Interviewer: The starting design is a nanobody against a ferric uptake regulator family protein from Parapedobacter, with each chain numbered sequentially.

Target: MINQDQEIGQHQRDAVADICTMIRARGLQINQPRKAVIRALVGQKQAVTAEALWINIRLTYRISISAVYNNLNLLVKEGVAEKMVNEGTKSTYRIKPDFTIHGPQSS

Nanobody: QVQLQESGGGLVQAGGSLRLSCVASGRSIANDLMVWFRQAPGKERKFVAAIEGGTTDYAESVKGRFTISRDNAKNTVHLQMNSLKPEDTAVYYCHSFDIITNEGYWGKGTQVTVSS

Predicted starting complex, target first:
């Protein structure tokens, strides 16, 4: 598996670590598909569809679309991500701002 | 112009079966991710089943009861729905995602109603 840590910045890696720690503290596992979804979603600058995220992840890691849907739904249920529903066309997902504290700072 | 047309919905008694079809026109779906979603009244649209290449995926609630398949010669995706339950009542939508262009297309949906 290609190490995706080299494709995102340090603040994003910190956010991934914080999210994983919180999810583990709730008694949930962090398996490879779940970490891949968390990492890819943290790396997005805007809300994205599940399918676009799936395309992004599969550049380096083969993942089923059902695993992407399942893990996005889990992240929404656990309050890590939010889902924006555009009726009749698409749903998009983003990490909630609370978990992007490590994001770019004013310079 | 890409169009997806679902058919095969209807009213069926619990325990019965239906076969949904989604016929695409305007482009080939042979290399697309094809997905069935469903939306019950007042609820969000939910994943049901997907096919990409020869790989299929299913929501846990339908696993073992529903089968997705693709007929590339007819540019069609099917959803065979067996052992239907009232909880399967929804509008079923066909979704095509073009993995090259990252563009998605939706059908207008077909109503499935399962009576007890």
């Amino acid at each position: 598996m290609i190490n995706q840590d080299q494709e995102i910045g340090q603040h994003q890696r910190d956010a991934v670590a914080d999210i994983c720690t919180m999810i583990r503290a709730r008694g949930l596992q962090i398996n490879q598909p779940r970490k891949a979804v968390i990492r890819a979603l943290v790396g997005q600058k805007q809300a994205v569809t599940a399918e676009a995220l799936w395309i992004n992840i599969r550049l380096t890691y083969r993942i089923s679309i059902s695993a992407v849907y399942n893990n996005l739904n889990l992240l929404v249920k656990e309050g890590v991500a939010e889902k924006m529903v555009n009726e009749g066309t698409k749903s998009t997902y983003r990490i909630k701002p609370d978990f992007t504290i490590h994001g770019p700072q004013s310079s | 112009q890409v169009q997806l047309q679902e058919s095969g919905g209807g009213l069926v008694q619990a325990g019965g079966s239906l076969r949904l079809s989604c016929v695409a026109s305007g482009r080939s779906i042979a290399n697309d991710l094809m997905v069935w979603f469903r939306q019950a009244p007042g609820k969000e649209r939910k994943f049901v089943a997907a096919i990409e290449g020869g790989t299929t995926d299913y929501a846990e609630s339908v696993k073992g009861r529903f089968t997705i398949s693709r007929d590339n010669a007819k540019n069609t995706v099917h959803l065979q729905m067996n052992s239907l339950k009232p909880e399967d009542t929804a509008v079923y939508y066909c979704h095509s995602f073009d993995i090259i262009t990252n563009e998605g297309y939706w059908g207008k949906g077909t109503q499935v109603t399962v009576s007890s």

How does it sit?

Designer: All structures and binding outcomes here are computed, not measured. The nanobody's Leu33, Glu52, Phe97 and Ile99 cover a helical patch formed by target Glu51, Trp54, Ile55 and Ile65, while framework Phe37 and Phe47 meet target Tyr69. Its Glu44 and Glu52 form salt bridges with target Lys83 and Arg58. Its Asp57, His95 and Trp106 hydrogen-bond to the target's Ser66, Glu51 and Thr89 backbone, respectively.

Interviewer: What does p.Asp57Glu+p.Asn102Asp do to the nanobody?

Designer: Predicted binding is much weaker, with no reliable pose. Asp57 in CDR2 bonds to target Ser66, whereas Asn102 in CDR3 only grazes target Ile55. The longer glutamate may overshoot the serine.

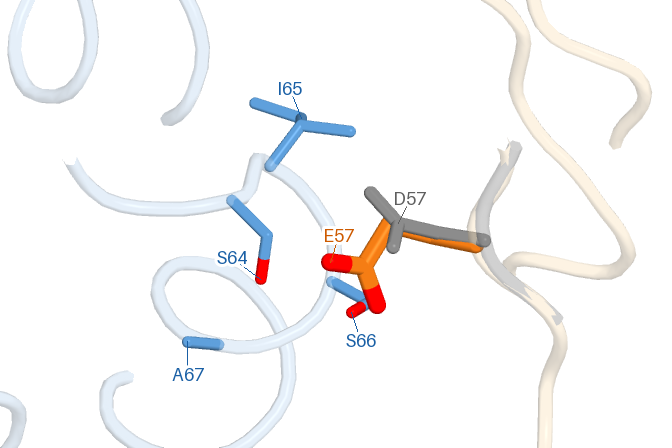
Substitution p.Asp57Glu overlaid on the baseline pose, old side chain gray and new orange, with target Ser64 to Ala67 blue. Each close-up shows one of several predicted models, with close polar atoms joined by dashes; only those that persist from model to model count as bonds in the text.

Interviewer: And p.Glu52Tyr+p.Asn102Leu?

Designer: This candidate is predicted to bind more tightly and becomes the baseline. Position 52 in CDR2 loses its salt bridge to target Arg58 but stays against target Trp54, which may suit an aromatic partner. Leu102 still only grazes target Ile55, while binder Phe47 and Asp57 gain contacts with target Ile65. Neither substitution can take sole credit.

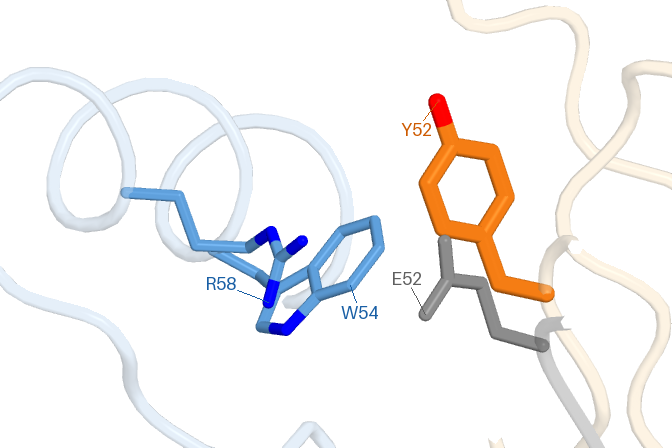
Substitution p.Glu52Tyr beside target Trp54 and Arg58.

Interviewer: What about p.Thr55Ser+p.His95Pro?

Designer: It is strongly disfavored by the calculation, and its placement is uncertain. Thr55 has no lasting contact and His95 now just brushes target Glu51, so contacts explain little. Proline may distort the base of CDR3.

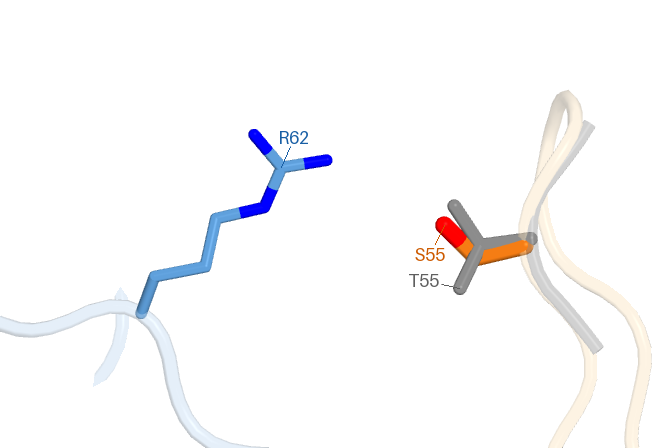
Substitution p.Thr55Ser overlaid on the baseline pose near target Arg62.

Interviewer: How does p.Asp57Thr+p.Ile99Met fare?

Designer: It is expected to reduce affinity sharply, and no dependable pose emerges. Threonine may not reproduce Asp57's hydrogen bonds to target Ser66 and the neighboring backbone, and flexible methionine may fit target Ile55 less well than branched Ile99.

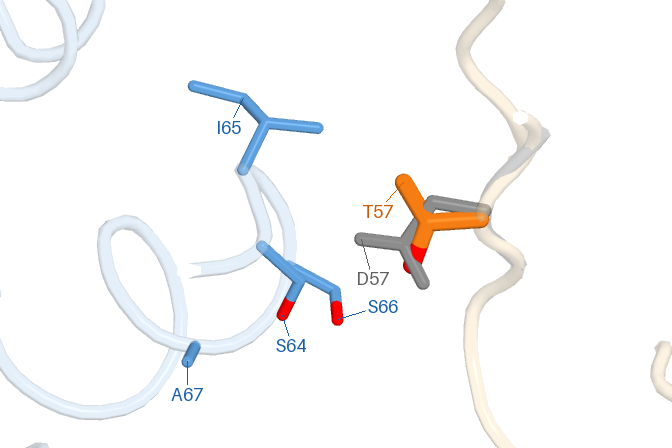
Substitution p.Asp57Thr overlaid on the baseline pose near target Ser64 to Ala67.

Interviewer: And p.Thr55Glu+p.Ile99Val?

Designer: Predicted binding is stronger, so both are carried forward. Position 55 goes from having no steady partner to forming salt bridges with target Arg58 and Arg62, while the smaller Val99 stays against target Ile55. Charge pairing is a plausible reason, though the two substitutions are not separated.

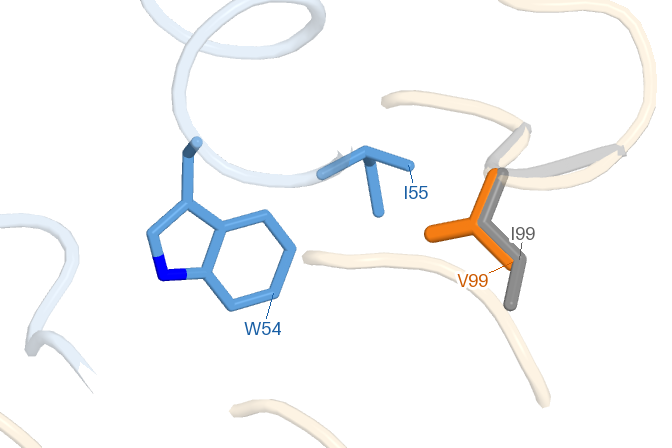
Substitution p.Ile99Val beside target Trp54 and Ile55.

Interviewer: What comes of p.Ala50Ile+p.Glu55Gln?

Designer: It is predicted to be highly deleterious, leaving no trustworthy pose. Neutral glutamine cannot keep Glu55's salt bridges to the target arginines, and isoleucine may crowd the spot where Ala50 skims target Ile65.

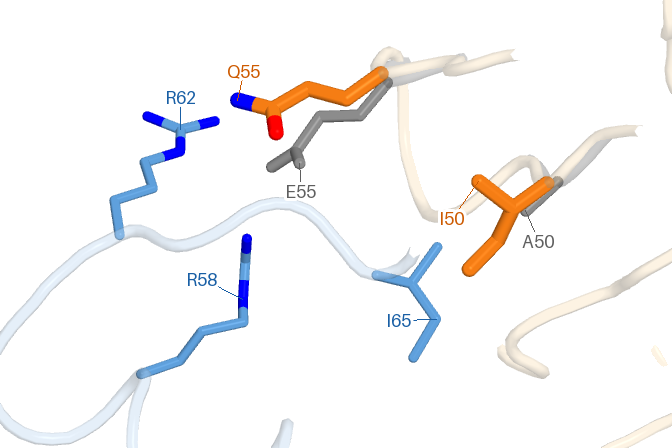
Substitutions p.Ala50Ile+p.Glu55Gln overlaid on the baseline pose near target Arg58, Arg62 and Ile65.

Interviewer: And p.Tyr52Arg alone?

Designer: It is predicted to bind more weakly. Both side chains lie against target Trp54, but arginine gives up the aromatic ring and may be repelled by nearby target Arg58.

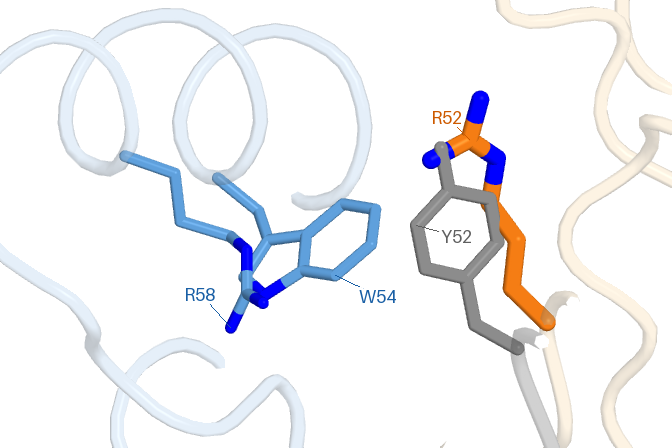
Substitution p.Tyr52Arg beside target Trp54 and Arg58.

Interviewer: What does p.Gly104His do?

Designer: It is expected to enhance affinity and joins the baseline. Glycine offers no steady contact from this part of CDR3, whereas histidine hydrogen-bonds to target Thr49 and rests against target Thr49, Glu51 and Lys90. Binder His95 also settles against target Glu51. The polar ring appears to fill unused space on a polar surface.

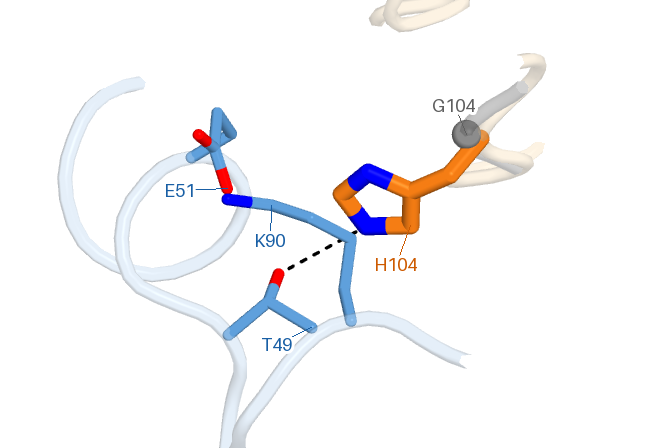
Substitution p.Gly104His beside target Thr49, Glu51 and Lys90.

Interviewer: How about p.Thr56Leu+p.Val99Thr?

Designer: Predicted binding is far weaker, and the pose is unresolved. Thr56 has no regular partner, while Val99 meets target Ile55. Threonine resembles valine in shape, so its hydroxyl may be unwelcome on that nonpolar patch, although Leu56 could also contribute.

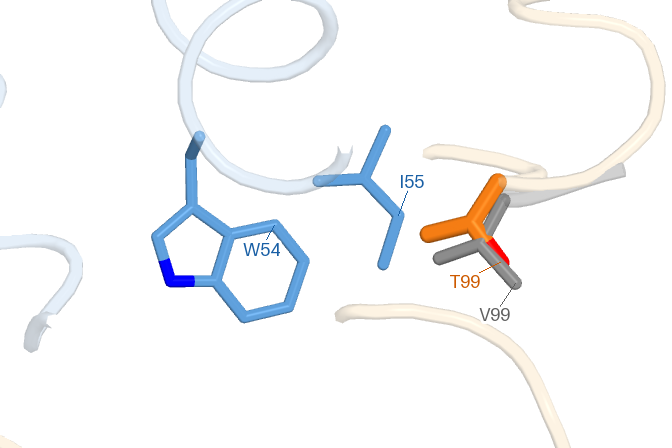
Substitution p.Val99Thr overlaid on the baseline pose near target Trp54 and Ile55.

Interviewer: And p.Glu55Ile+p.His104Asp?

Designer: The pair is heavily disfavored by the calculation. Ile55 loses the salt bridges to the target arginines, Asp104 trades histidine's contacts for a salt bridge with target Lys90, and binder Phe97 leaves target Ala52. The new charge pair apparently cannot repay those losses.

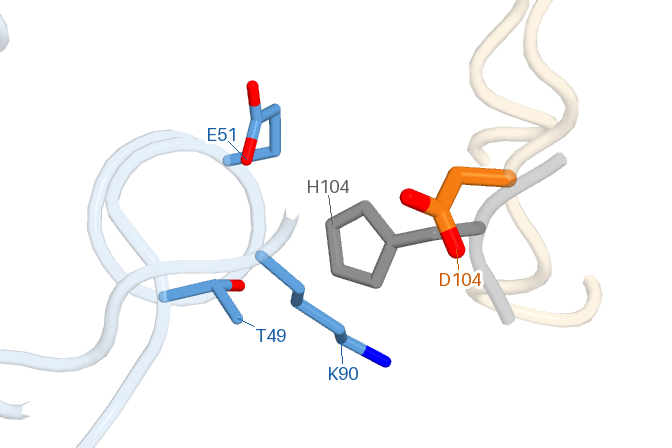
Substitution p.His104Asp beside target Thr49, Glu51 and Lys90.

Interviewer: What about p.Asp57Ser+p.Leu102Ile?

Designer: It is predicted to bind much more weakly. Asp57 hydrogen-bonds to target Ser64 and Ser66, which the shorter, neutral serine only skims, a likely cost. Position 102 shifts its faint contact from target Ile55 to target Ala52, which binder Phe97 no longer covers.

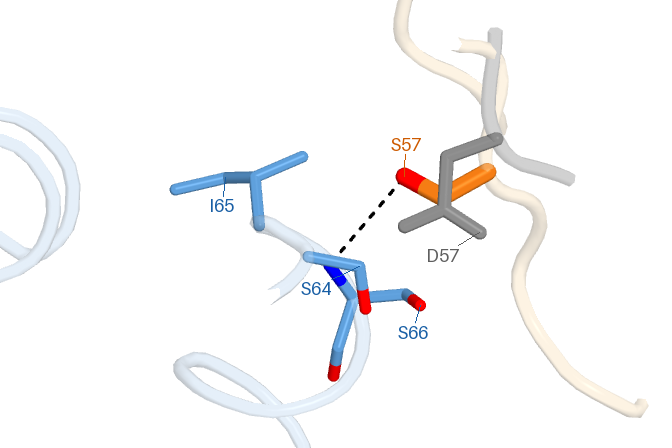
Substitution p.Asp57Ser beside target Ser64, Ile65 and Ser66.

Interviewer: And p.Leu33Trp+p.Val99Gln?

Designer: This is expected to reduce affinity greatly, and the nanobody cannot be placed reliably. Leu33 in CDR1 nestles among target Glu51, Trp54 and Ile65, where tryptophan may be too bulky. Glutamine would also replace valine's nonpolar contact on target Ile55 with a polar side chain.

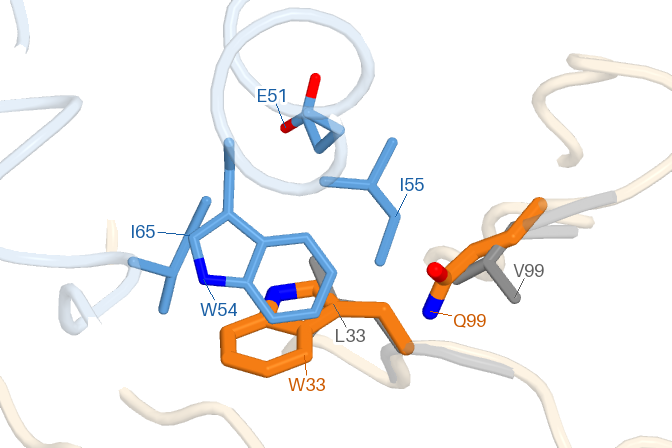
Substitutions p.Leu33Trp+p.Val99Gln overlaid on the baseline pose near target Glu51, Trp54, Ile55 and Ile65.

Interviewer: How does p.Leu33Met+p.Val35Thr compare with the baseline?

Designer: It is predicted to be deleterious. Met33 keeps leucine's partners, but Thr35 loses a light touch on target Tyr69. Binder Phe97 parts from target Ala52 and binder His104 loses its bond to target Thr49, suggesting a shift in seating.

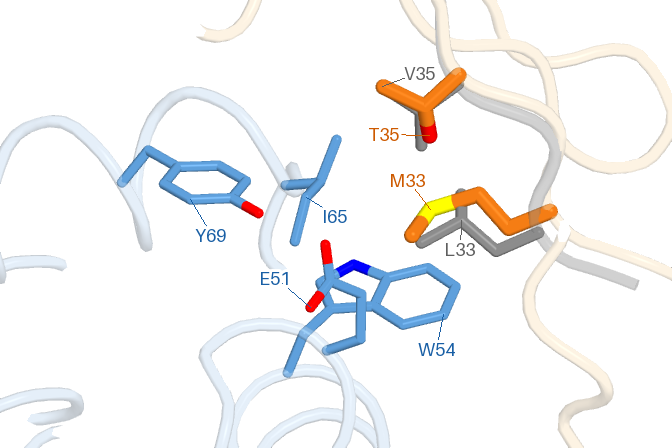
Substitutions p.Leu33Met+p.Val35Thr beside target Glu51, Trp54, Ile65 and Tyr69.

Interviewer: And p.Phe97Val?

Designer: Predicted binding is weaker. Phenylalanine spans target Glu51, Ala52 and Ile55, while valine reaches only the glutamate. Binder Leu102 picks up target Ala52, but binder Leu33 loses target Ile65. This patch seems to need the ring's breadth.

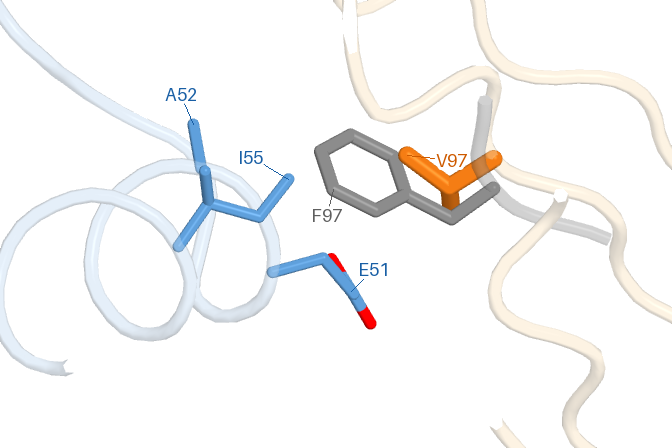
Substitution p.Phe97Val beside target Glu51, Ala52 and Ile55.

Interviewer: What happens with p.Tyr52Arg+p.Asp57Glu?

Designer: It is strongly disfavored by the calculation, with no credible pose. Replacing the tyrosine against target Trp54 with arginine is already unfavorable alone. The larger drop here suggests that glutamate, despite keeping the charge, disrupts the bonds to target Ser64 and Ser66.

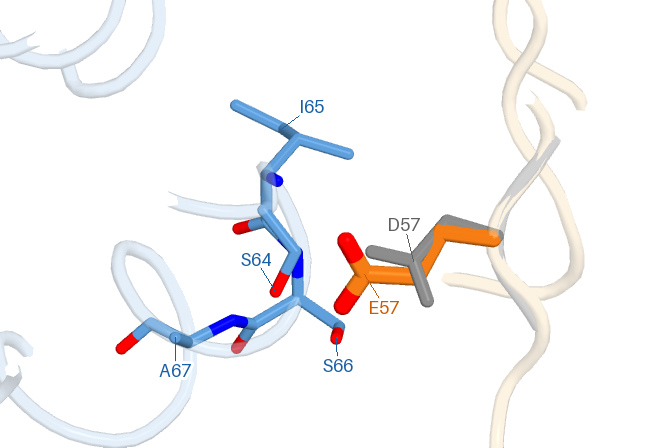
Substitution p.Asp57Glu overlaid on the baseline pose near target Ser64 to Ala67.

Interviewer: And p.Phe97Leu+p.Leu102Ile?

Designer: This candidate is predicted to bind far more weakly. Leu97 retains target Glu51 and Ile55 but loses target Ala52, which Ile102 merely brushes. Hydrophobicity may not replace the ring's shape, though either substitution could contribute.

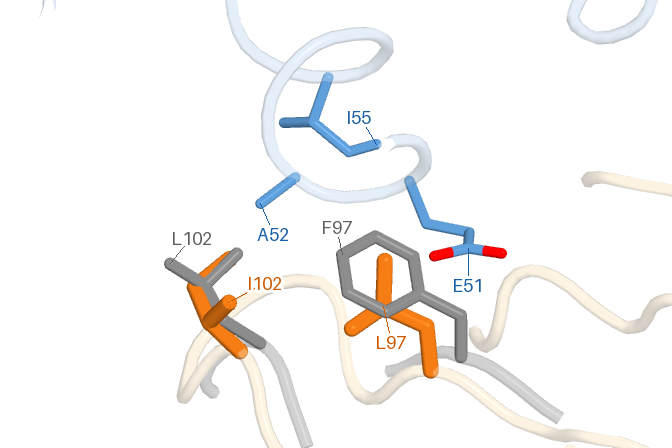
Substitutions p.Phe97Leu+p.Leu102Ile beside target Glu51, Ala52 and Ile55.

Interviewer: How about p.Ala30Ser+p.Ile100Val?

Designer: It is predicted to be roughly neutral, so the baseline stays. Neither loop position holds a steady target contact before or after, which probably explains the tolerance.

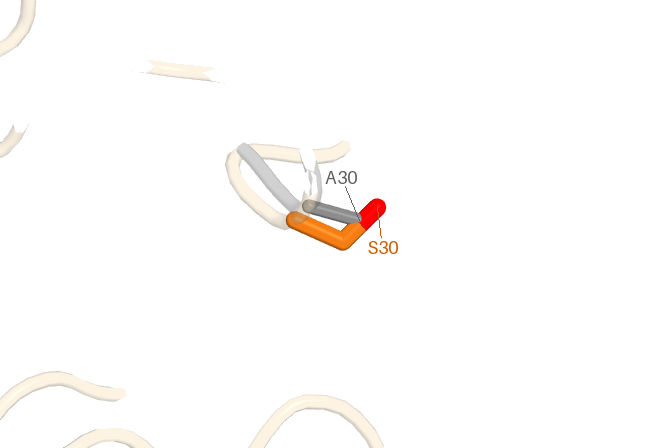
Substitution p.Ala30Ser, with no target residue close enough to draw.

Interviewer: And p.His95Arg+p.Leu102Val?

Designer: Predicted binding is much weaker. His95 rests against target Glu51 and Lys90, whereas arginine forms a salt bridge with that glutamate and bonds to the target's Thr89 backbone. Binder His104 switches its hydrogen bond from target Thr49 to Glu51, and binder Phe97 loses target Ala52, which Val102 only grazes. The long arginine may gain its contacts at its neighbors' expense.

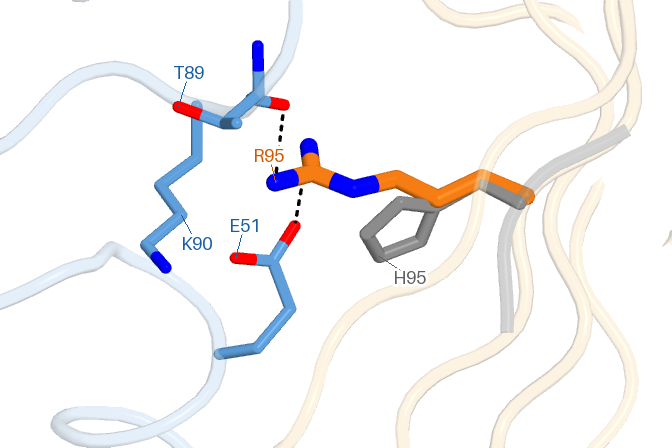
Substitution p.His95Arg beside target Glu51, Thr89 and Lys90.

Interviewer: What about p.His95Asn+p.Phe97Arg?

Designer: It is predicted to be severely deleterious, with no settled pose. Both rings against target Glu51 disappear, and a charge would face nonpolar target Ala52 and Ile55, probably a poor match.

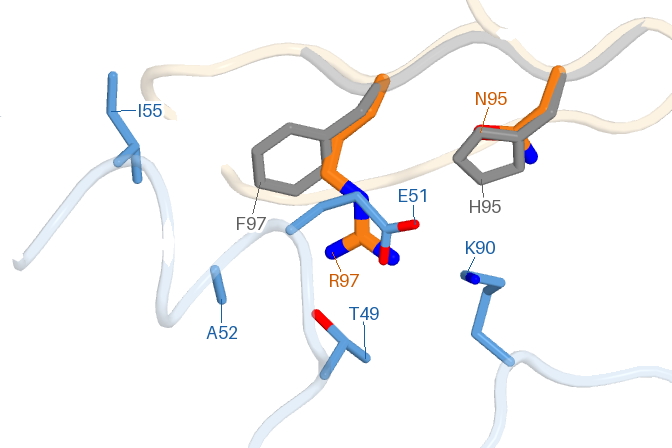
Substitutions p.His95Asn+p.Phe97Arg overlaid on the baseline pose near target Glu51, Ala52, Ile55 and Lys90.

Interviewer: Which design is best overall?

Designer: The one carrying p.Glu52Tyr+p.Thr55Glu+p.Ile99Val+p.Asn102Leu+p.Gly104His. It has a confidently modelled interface and is predicted to bind much more tightly than the start.

Its sequence: QVQLQESGGGLVQAGGSLRLSCVASGRSIANDLMVWFRQAPGKERKFVAAIYGGETDYAESVKGRFTISRDNAKNTVHLQMNSLKPEDTAVYYCHSFDVITLEHYWGKGTQVTVSS

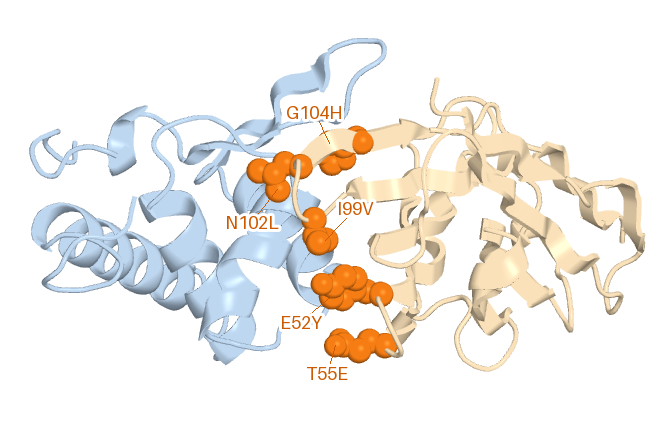
The whole final complex, target pale blue and binder pale orange, with side chains that differ from the start as orange spheres.

Interviewer: What does this target want from a binder?

Designer: The predictions favor a fitted nonpolar center: binder Phe97 across target Glu51, Ala52 and Ile55, aromatic Tyr52 and medium-sized Leu33 against target Trp54, and branched Val99 against target Ile55. Around it they favor binder Glu55 facing target Arg58 and Arg62, the short carboxylate of Asp57 at target Ser64 and Ser66, and histidines at 95 and 104 on the target's Thr49, Glu51 and Lys90 surface. The framework contacts with target Tyr69 and Lys83 persist, but no candidate varies binder Phe37, Glu44 or Phe47.

In the binder, single substitutions argue against arginine at 52 and a small side chain at 97. Paired ones argue, less directly, against replacing Asp57 or His95, removing the charge at 55, adding bulk at 33 or making 99 polar. The predictions do not favor gaining a salt bridge at the cost of existing packing and hydrogen bonds.